The target is a bacterial polymerase beta nucleotidyltransferase domain-containing protein.

Target sequence: MQKKNKKLRLANNALRSIVDRIREGYFPEKIILFGSLSTGKINASSDIDIMVIKKTTKNPWDRMKDIDCFVDHEFPVDFLVYTPSEIKNRIEDGDVFVKDILEHGKIVYEK

Starting minibinder sequence: QTEEERRAARRAYINIAVRLNRKSAESLLERYPDNPEAIERYLKTLERRAAENEEFRAAIQALVAEIAEIIEEREKQ

Modelled complex:
């Protein structure tokens, strides 16, 4: 019980810091938390999983490079950057991954 | 930007993308255990995204095979 509460507190502190950095330095349209932190099912191997929605013409590799300095943290973080048009296209294509994140994820920032 | 730096960035992206898609597939299997069609559509989306980059394609194909094994194991139970 207490170990999960400490990990959750550390994760929430890290999340707040990372979200603030991305918001202020990258200017995304939206940031969505998903995975174990969004469901509250925290274990020792849990990490922060976020989807960042950002209007850009860059390929996925270069987007990750652009955002890397804002997500750098001692708490483990995984992230992907999608554009709004990619999100729209994937919803139309029946992408259950994107749909599940949009439906069950937690919006932690929206422009 | 050197070729080595570009390869490192691509590899980092691929590793993260594979890890997140694996977590999502596992979550979908838990949330929708009786709907393998949803997972199949997800797998098709993964393969389509990988089509033009051989390193990414190979990593996604390995993930797809891994998820197919998980689905098969569940069906034996």
């Amino acid at each position: 019980m207490q170990k999960k509460n400490k990990k959750l507190r550390l994760a929430n502190n890290a999340l707040r810091s990372i979200v603030d950095r991305i918001r202020e330095g990258y200017f995304p349209e939206k940031i969505i938390l998903f995975g174990s932190l969004s469901t509250g099912k925290i274990n020792a191997s849990s990490d922060i999983d976020i989807m960042v929605i950002k209007k850009t013409t860059k390929n996925p590799w270069d987007r990750m490079k652009d955002i890397d300095c804002f997500v750098d943290h001692e708490f483990p973080v995984d992230f992907l950057v999608y554009t709004p048009s990619e999100i729209k296209n994937r919803i139309e294509d029946g992408d259950v991954f994107v749909k599940d994140i949009l439906e069950h994820g937690k919006i932690v920032y929206e422009k | 930007q050197t070729e080595e730096e570009r390869r490192a960035a691509r590899r980092a992206y691929i590793n993260i993308a594979v890890r997140l898609n694996r977590k999502s597939a596992e979550s979908l299997l838990e949330r929708y255990p009786d709907n393998p069609e949803a997972i199949e559509r997800y797998l098709k989306t993964l393969e389509r995204r990988a089509a033009e980059n051989e390193e990414f394609r190979a990593a996604i194909q390995a993930l797809v095979a891994e998820i197919a094994e998980i689905i098969e194991e569940r069906e034996k139970q």

All structures and effects on binding described here are computed predictions, not measurements.

Trial 1 makes the replacement R31Y in the starting design, and predicted affinity falls. Arg31, on the binder's first helix, forms a salt bridge with target Asp100 and rests against His104. With tyrosine, the binder can no longer be placed reliably, which suggests that the charge pairing helps position it. The starting design remains the current lead.

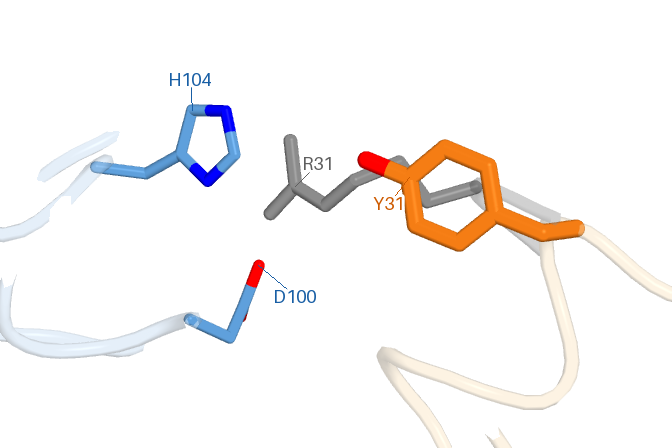
R31Y near target Asp100 and His104, with the variant overlaid on the earlier pose, the old side chain in gray, the new one in orange and target residues in blue. These views use one predicted model apiece and draw its polar contacts as dashes; the discussion ignores those that don't recur across predictions.

With S24T+Y32D, trial 2 improves the modelled interface. On the first helix, Thr24 keeps serine's contact with target Phe97 and also reaches Asp100, while binder Leu20 and Asn21 gain contact with Phe97. Loop residue Tyr32 only grazes the target, and Asp32 makes no lasting contact. Closer packing around Phe97 may explain the gain, though neither replacement is tested alone. Both are carried forward.

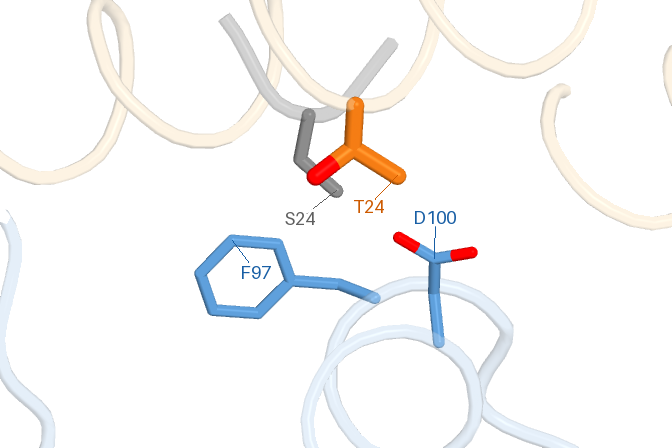
S24T beside target Phe97 and Asp100.

Trial 3 introduces N21Y, and predicted affinity rises sharply. Both residues meet target Phe97 from the first helix, but an aromatic ring probably covers this hydrophobic side chain better than a small polar amide does. Binder Thr45 also gains a hydrogen bond to the backbone of target Val96. This variant becomes the current lead.

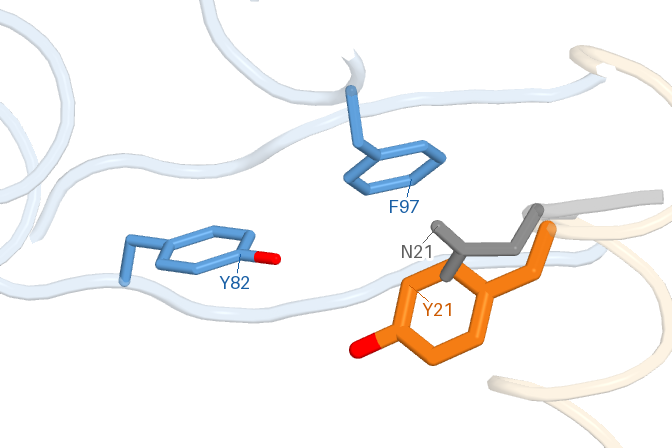
N21Y with target Tyr82 and Phe97.

In trial 4, L28K+T45R, the modelled interface deteriorates greatly. Thr45, on the second helix, touches target Asp95 and bonds to the Val96 backbone. Arg45 bonds instead to the backbone of Asp93 and Gly94, while Lys28 presses closer to Val96 than leucine does. The pose shifts, perhaps to accommodate these long, charged side chains, and the pair is discarded.

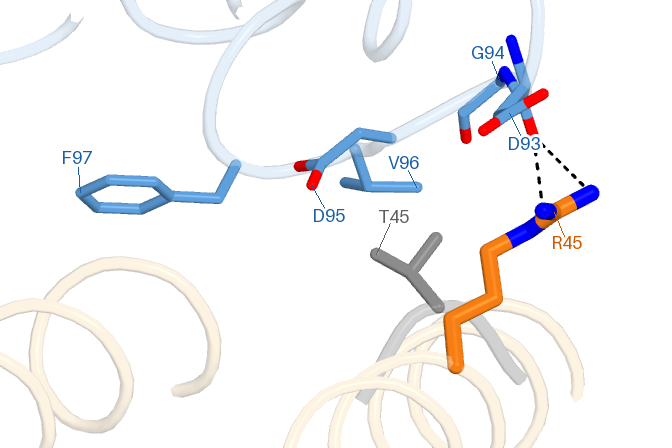
T45R beside the target stretch from Asp93 to Phe97.

Trial 5 combines R10Q+A17L, both on the first helix, and predicted affinity rises. Gln10 preserves arginine's contact with target Trp61. Leu17 settles against target Leu80, which alanine scarcely reaches, and binder Phe56 takes over from Glu55 at Trp61. Added hydrophobic packing is a plausible cause, although the replacements cannot be credited separately. Both enter the current lead.

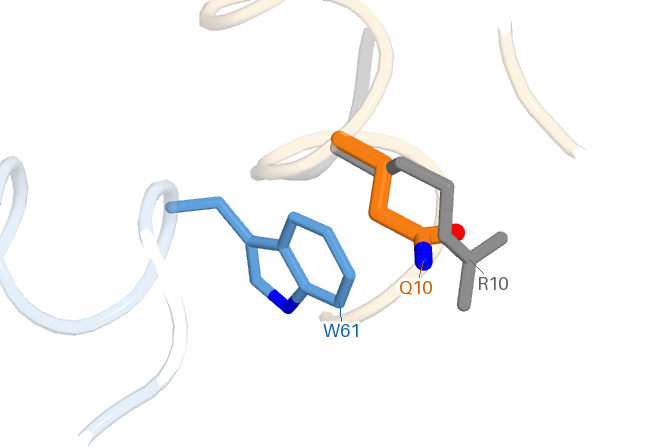
R10Q next to target Trp61.

Y13Q+K23Q, in trial 6, lowers predicted affinity steeply. On the first helix, Tyr13 spans target Pro60, Trp61, Met64 and Leu80, whereas Gln13 retains only Trp61 and Met64. Neutral Gln23 gives up lysine's salt bridges to target Asp47, Asp49 and Asp78. Binder Arg19 picks up Asp47 and Asp49, apparently without making up the loss. The pair is dropped.

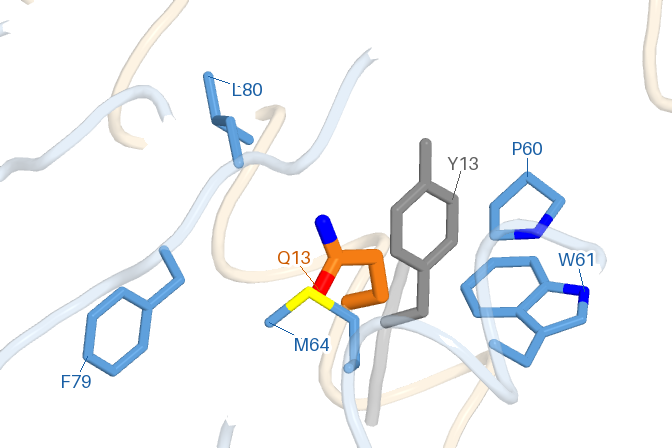
Y13Q among target Pro60, Trp61, Met64, Phe79 and Leu80.

Trial 7 tests R41K+E55D and leaves the modelled interface essentially unchanged. Position 41, on the second helix, only brushes target Val96 with either side chain, and loop position 55 has no persistent contact. Both replacements conserve charge at the periphery, and neither is kept.

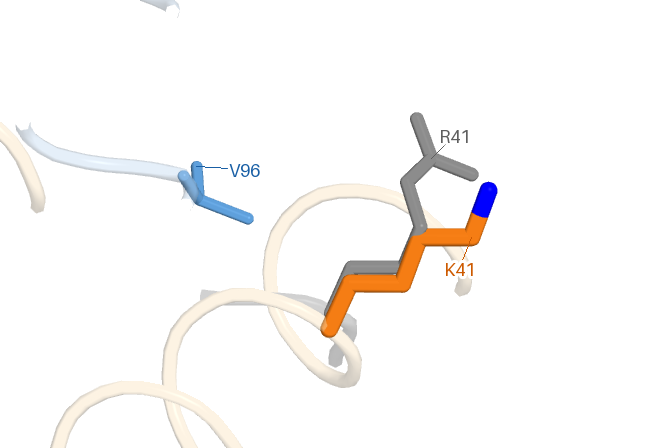
R41K near target Val96.

For Q1M+Y42V, trial 8, predicted affinity falls markedly. Tyr42, on the second helix, lies against target Val96 and Phe97, and the shorter valine hardly reaches either. Terminal Met1 gains contact with target Lys65, and binder Glu52 forms a salt bridge with Arg90. Lost hydrophobic cover at position 42 is the likelier cause, though it is not isolated. The current lead stays.

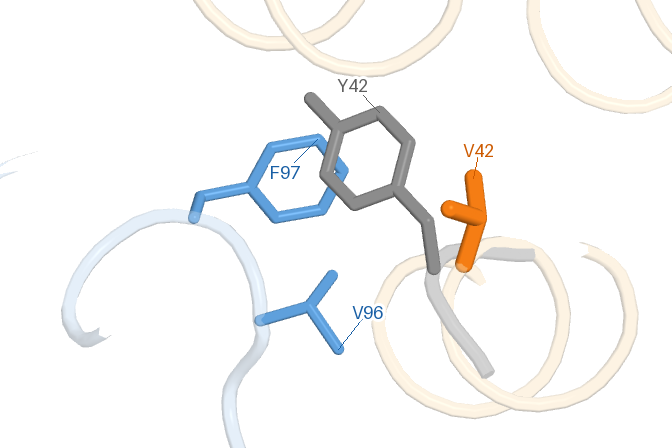
Y42V opposite target Val96 and Phe97.

Trial 9 applies E55D alone, and predicted affinity holds about level. As in trial 7, neither acidic side chain engages the target consistently, so shortening it seems to matter little. Glu55 is retained.

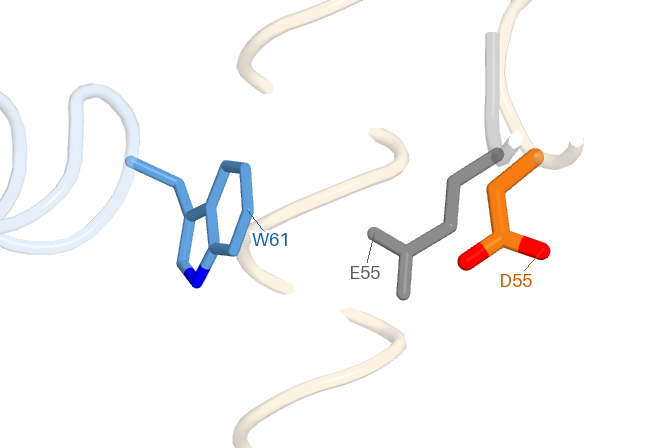
E55D in the vicinity of target Trp61.

In trial 10, Y13V+K23H, the modelled interface deteriorates severely. No dependable placement emerges, so the new contacts cannot be read. Valine lacks tyrosine's reach across the patch around target Trp61, and mostly neutral histidine is a poor substitute for lysine among the aspartates. As in trial 6, either loss could be responsible, and neither replacement is kept.

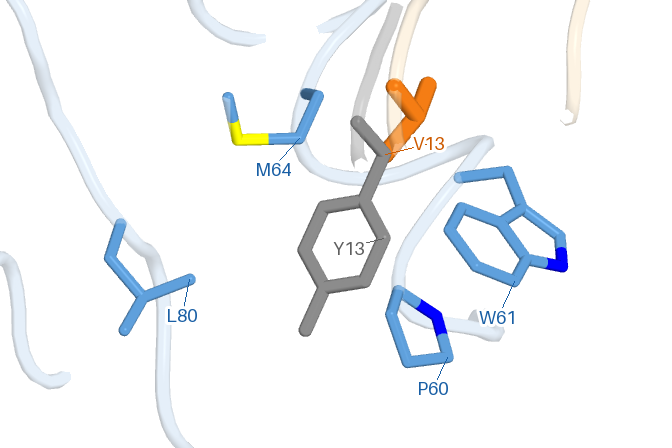
Y13V with target Pro60, Trp61, Met64 and Leu80.

Trial 11 makes L17Y+E55Q, and predicted affinity falls. Tyr17 keeps contact with target Leu80, adds Phe97 and hydrogen-bonds to Tyr82, while Gln55 reaches Trp61. However, binder Ala9 loses Trp61, Tyr13 loses Leu80, and Lys23 loses its salt bridge to Asp78. The larger ring may displace its neighbours along the helix, so the current lead keeps Leu17 and Glu55.

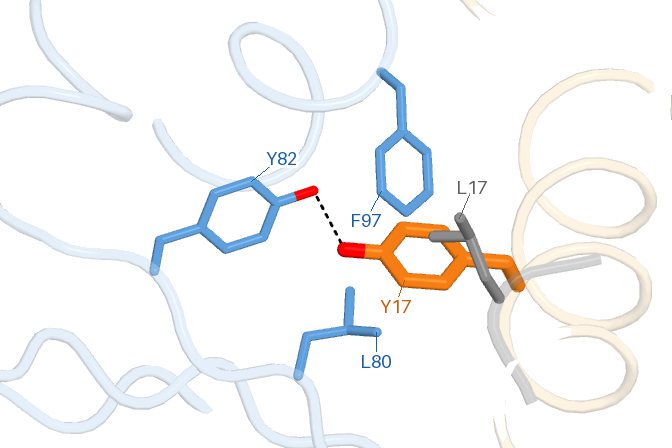
L17Y among target Leu80, Tyr82 and Phe97.

Y21A, in trial 12, causes a large fall in predicted affinity. Without the ring that covers target Phe97, the binder's position becomes uncertain. Asparagine, tyrosine and alanine together suggest that this site rewards a large aromatic surface. Tyr21 stays.

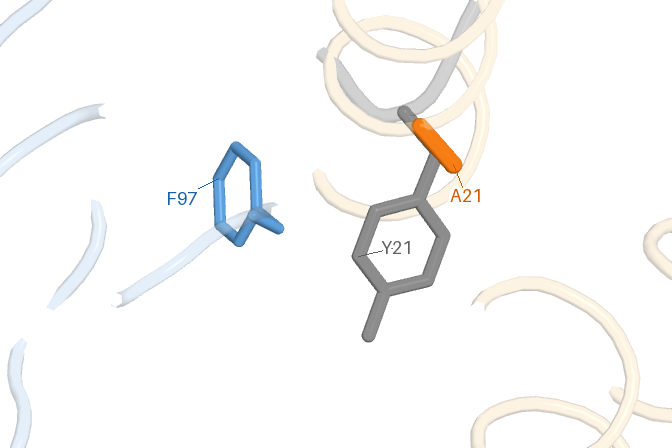
Y21A facing target Phe97.

With Y13F+R48K, trial 13 gives much the same predicted affinity. Phe13 retains target Pro60, Trp61 and Leu80, though not Met64, suggesting that the hydroxyl is dispensable. On the second helix, Lys48 trades arginine's hydrogen bond to the backbone of target Asp93 for a salt bridge with its side chain. The current lead is unchanged.

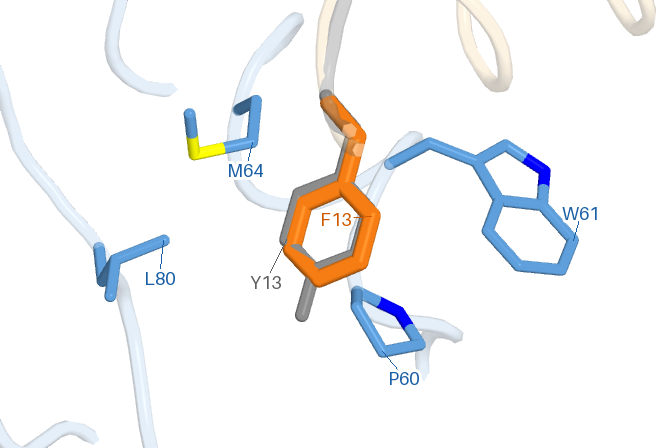
Y13F with target Pro60, Trp61, Met64 and Leu80.

Trial 14 pairs I16Y+L20M on the first helix, and the modelled interface deteriorates substantially. Tyr16 keeps target Met64 but exchanges Asp78 for Phe79. Met20 keeps most of leucine's partners, including Phe34, Leu80 and Phe97, while exchanging Asp49 for Phe79. These modest changes do not explain so large a loss, although branched aliphatic shapes may fit better here. The pair is set aside.

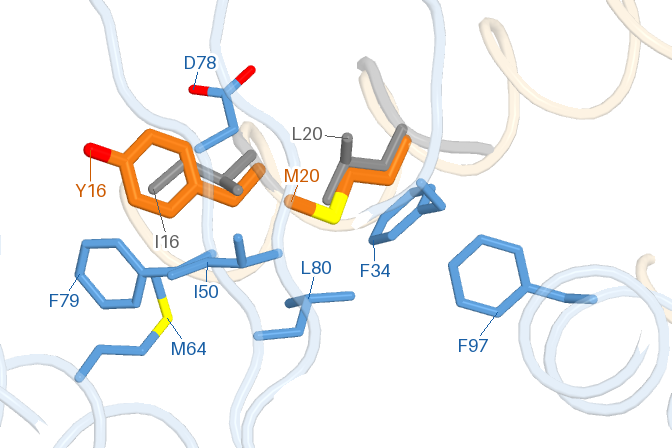
I16Y+L20M near target Phe34, Met64, Asp78, Phe79, Leu80 and Phe97.

In trial 15, A9W+R49E, predicted affinity falls. On the first helix, Ala9 sits against target Trp61, whereas bulky Trp9 lies against Met64, Lys65 and Asp68. On the second, Glu49 turns a like-charge approach to target Arg90 into a salt bridge, but forfeits arginine's bridge to Asp95. Binder Thr45 also loses Asp95 and Val96, and Phe56 loses Trp61. These losses seem to outweigh the new contacts, and neither replacement is adopted.

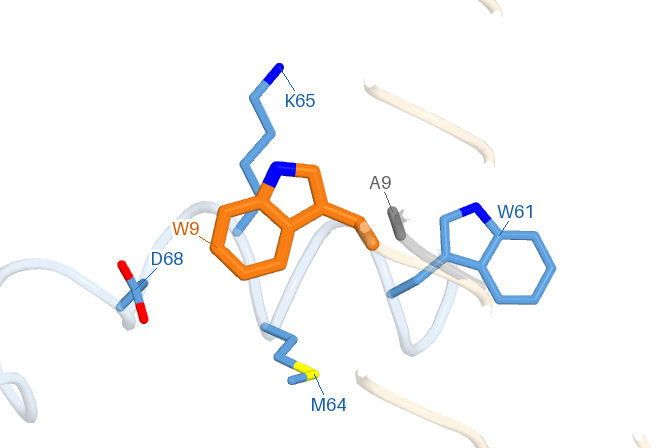
A9W with target Trp61, Met64, Lys65 and Asp68.

Trial 16 introduces R6Y+T45N, and the modelled interface deteriorates. Tyr6, on the first helix, makes fuller contact with target Trp61 than arginine does. Asn45 keeps the hydrogen bond to the Val96 backbone and now leans on that residue instead of Asp95. The contacts offer no clear explanation, and the pair is not carried forward.

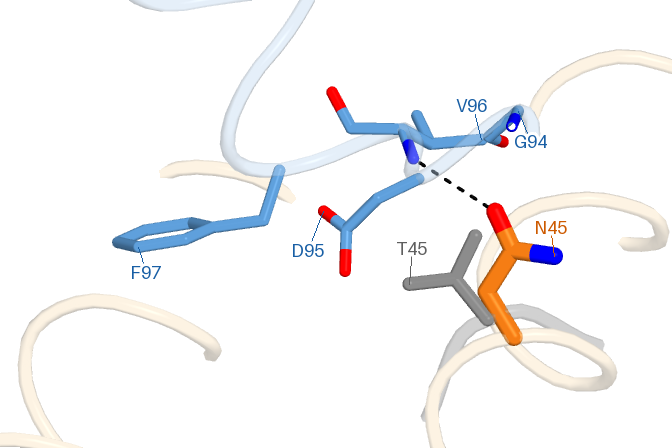
T45N beside target Gly94, Asp95, Val96 and Phe97.

The best design overall comes from trial 5 and carries R10Q+A17L+N21Y+S24T+Y32D. Its interface is modelled with confidence, and its predicted affinity is far above that of the starting design.

Final sequence: QTEEERRAAQRAYINILVRLYRKTAESLLERDPDNPEAIERYLKTLERRAAENEEFRAAIQALVAEIAEIIEEREKQ

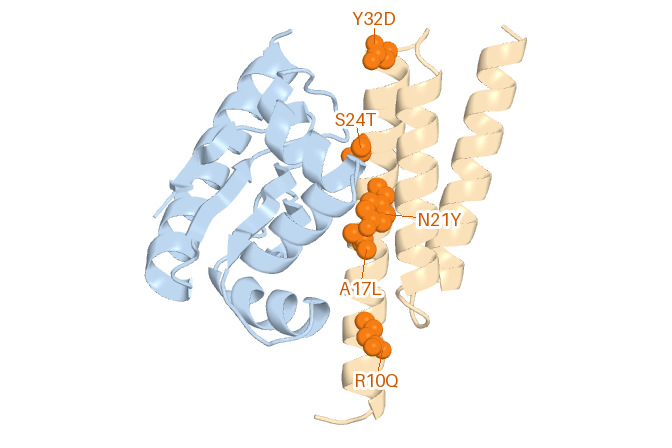
The final complex, with the target in pale blue, the binder in pale orange and side chains that differ from the start as orange spheres.

Against this target, the predictions favor a binder that covers the hydrophobic surface and pairs with the nearby aspartates. The clearest preference is an aromatic residue at binder position 21 against target Phe97, accompanied by Thr24 and Tyr42. Evidence from paired replacements also favors tyrosine or phenylalanine at position 13, near target Pro60, Trp61 and Leu80, with branched aliphatic residues at 16, 17 and 20 and a small one at 9.

Among polar contacts, the predictions favor Arg31 opposite target Asp100 and, less directly, Lys23 at Asp47, Asp49 and Asp78, with Thr45 and Arg49 along Asp95 and Val96. Binder positions 41, 48 and 55 appear to tolerate replacements that conserve charge. The predictions disfavor shrinking the aromatic residues at 13, 21 and 42, removing the positive charges at 23 and 31, and placing large rings at 9, 16 or 17, even where they add contacts.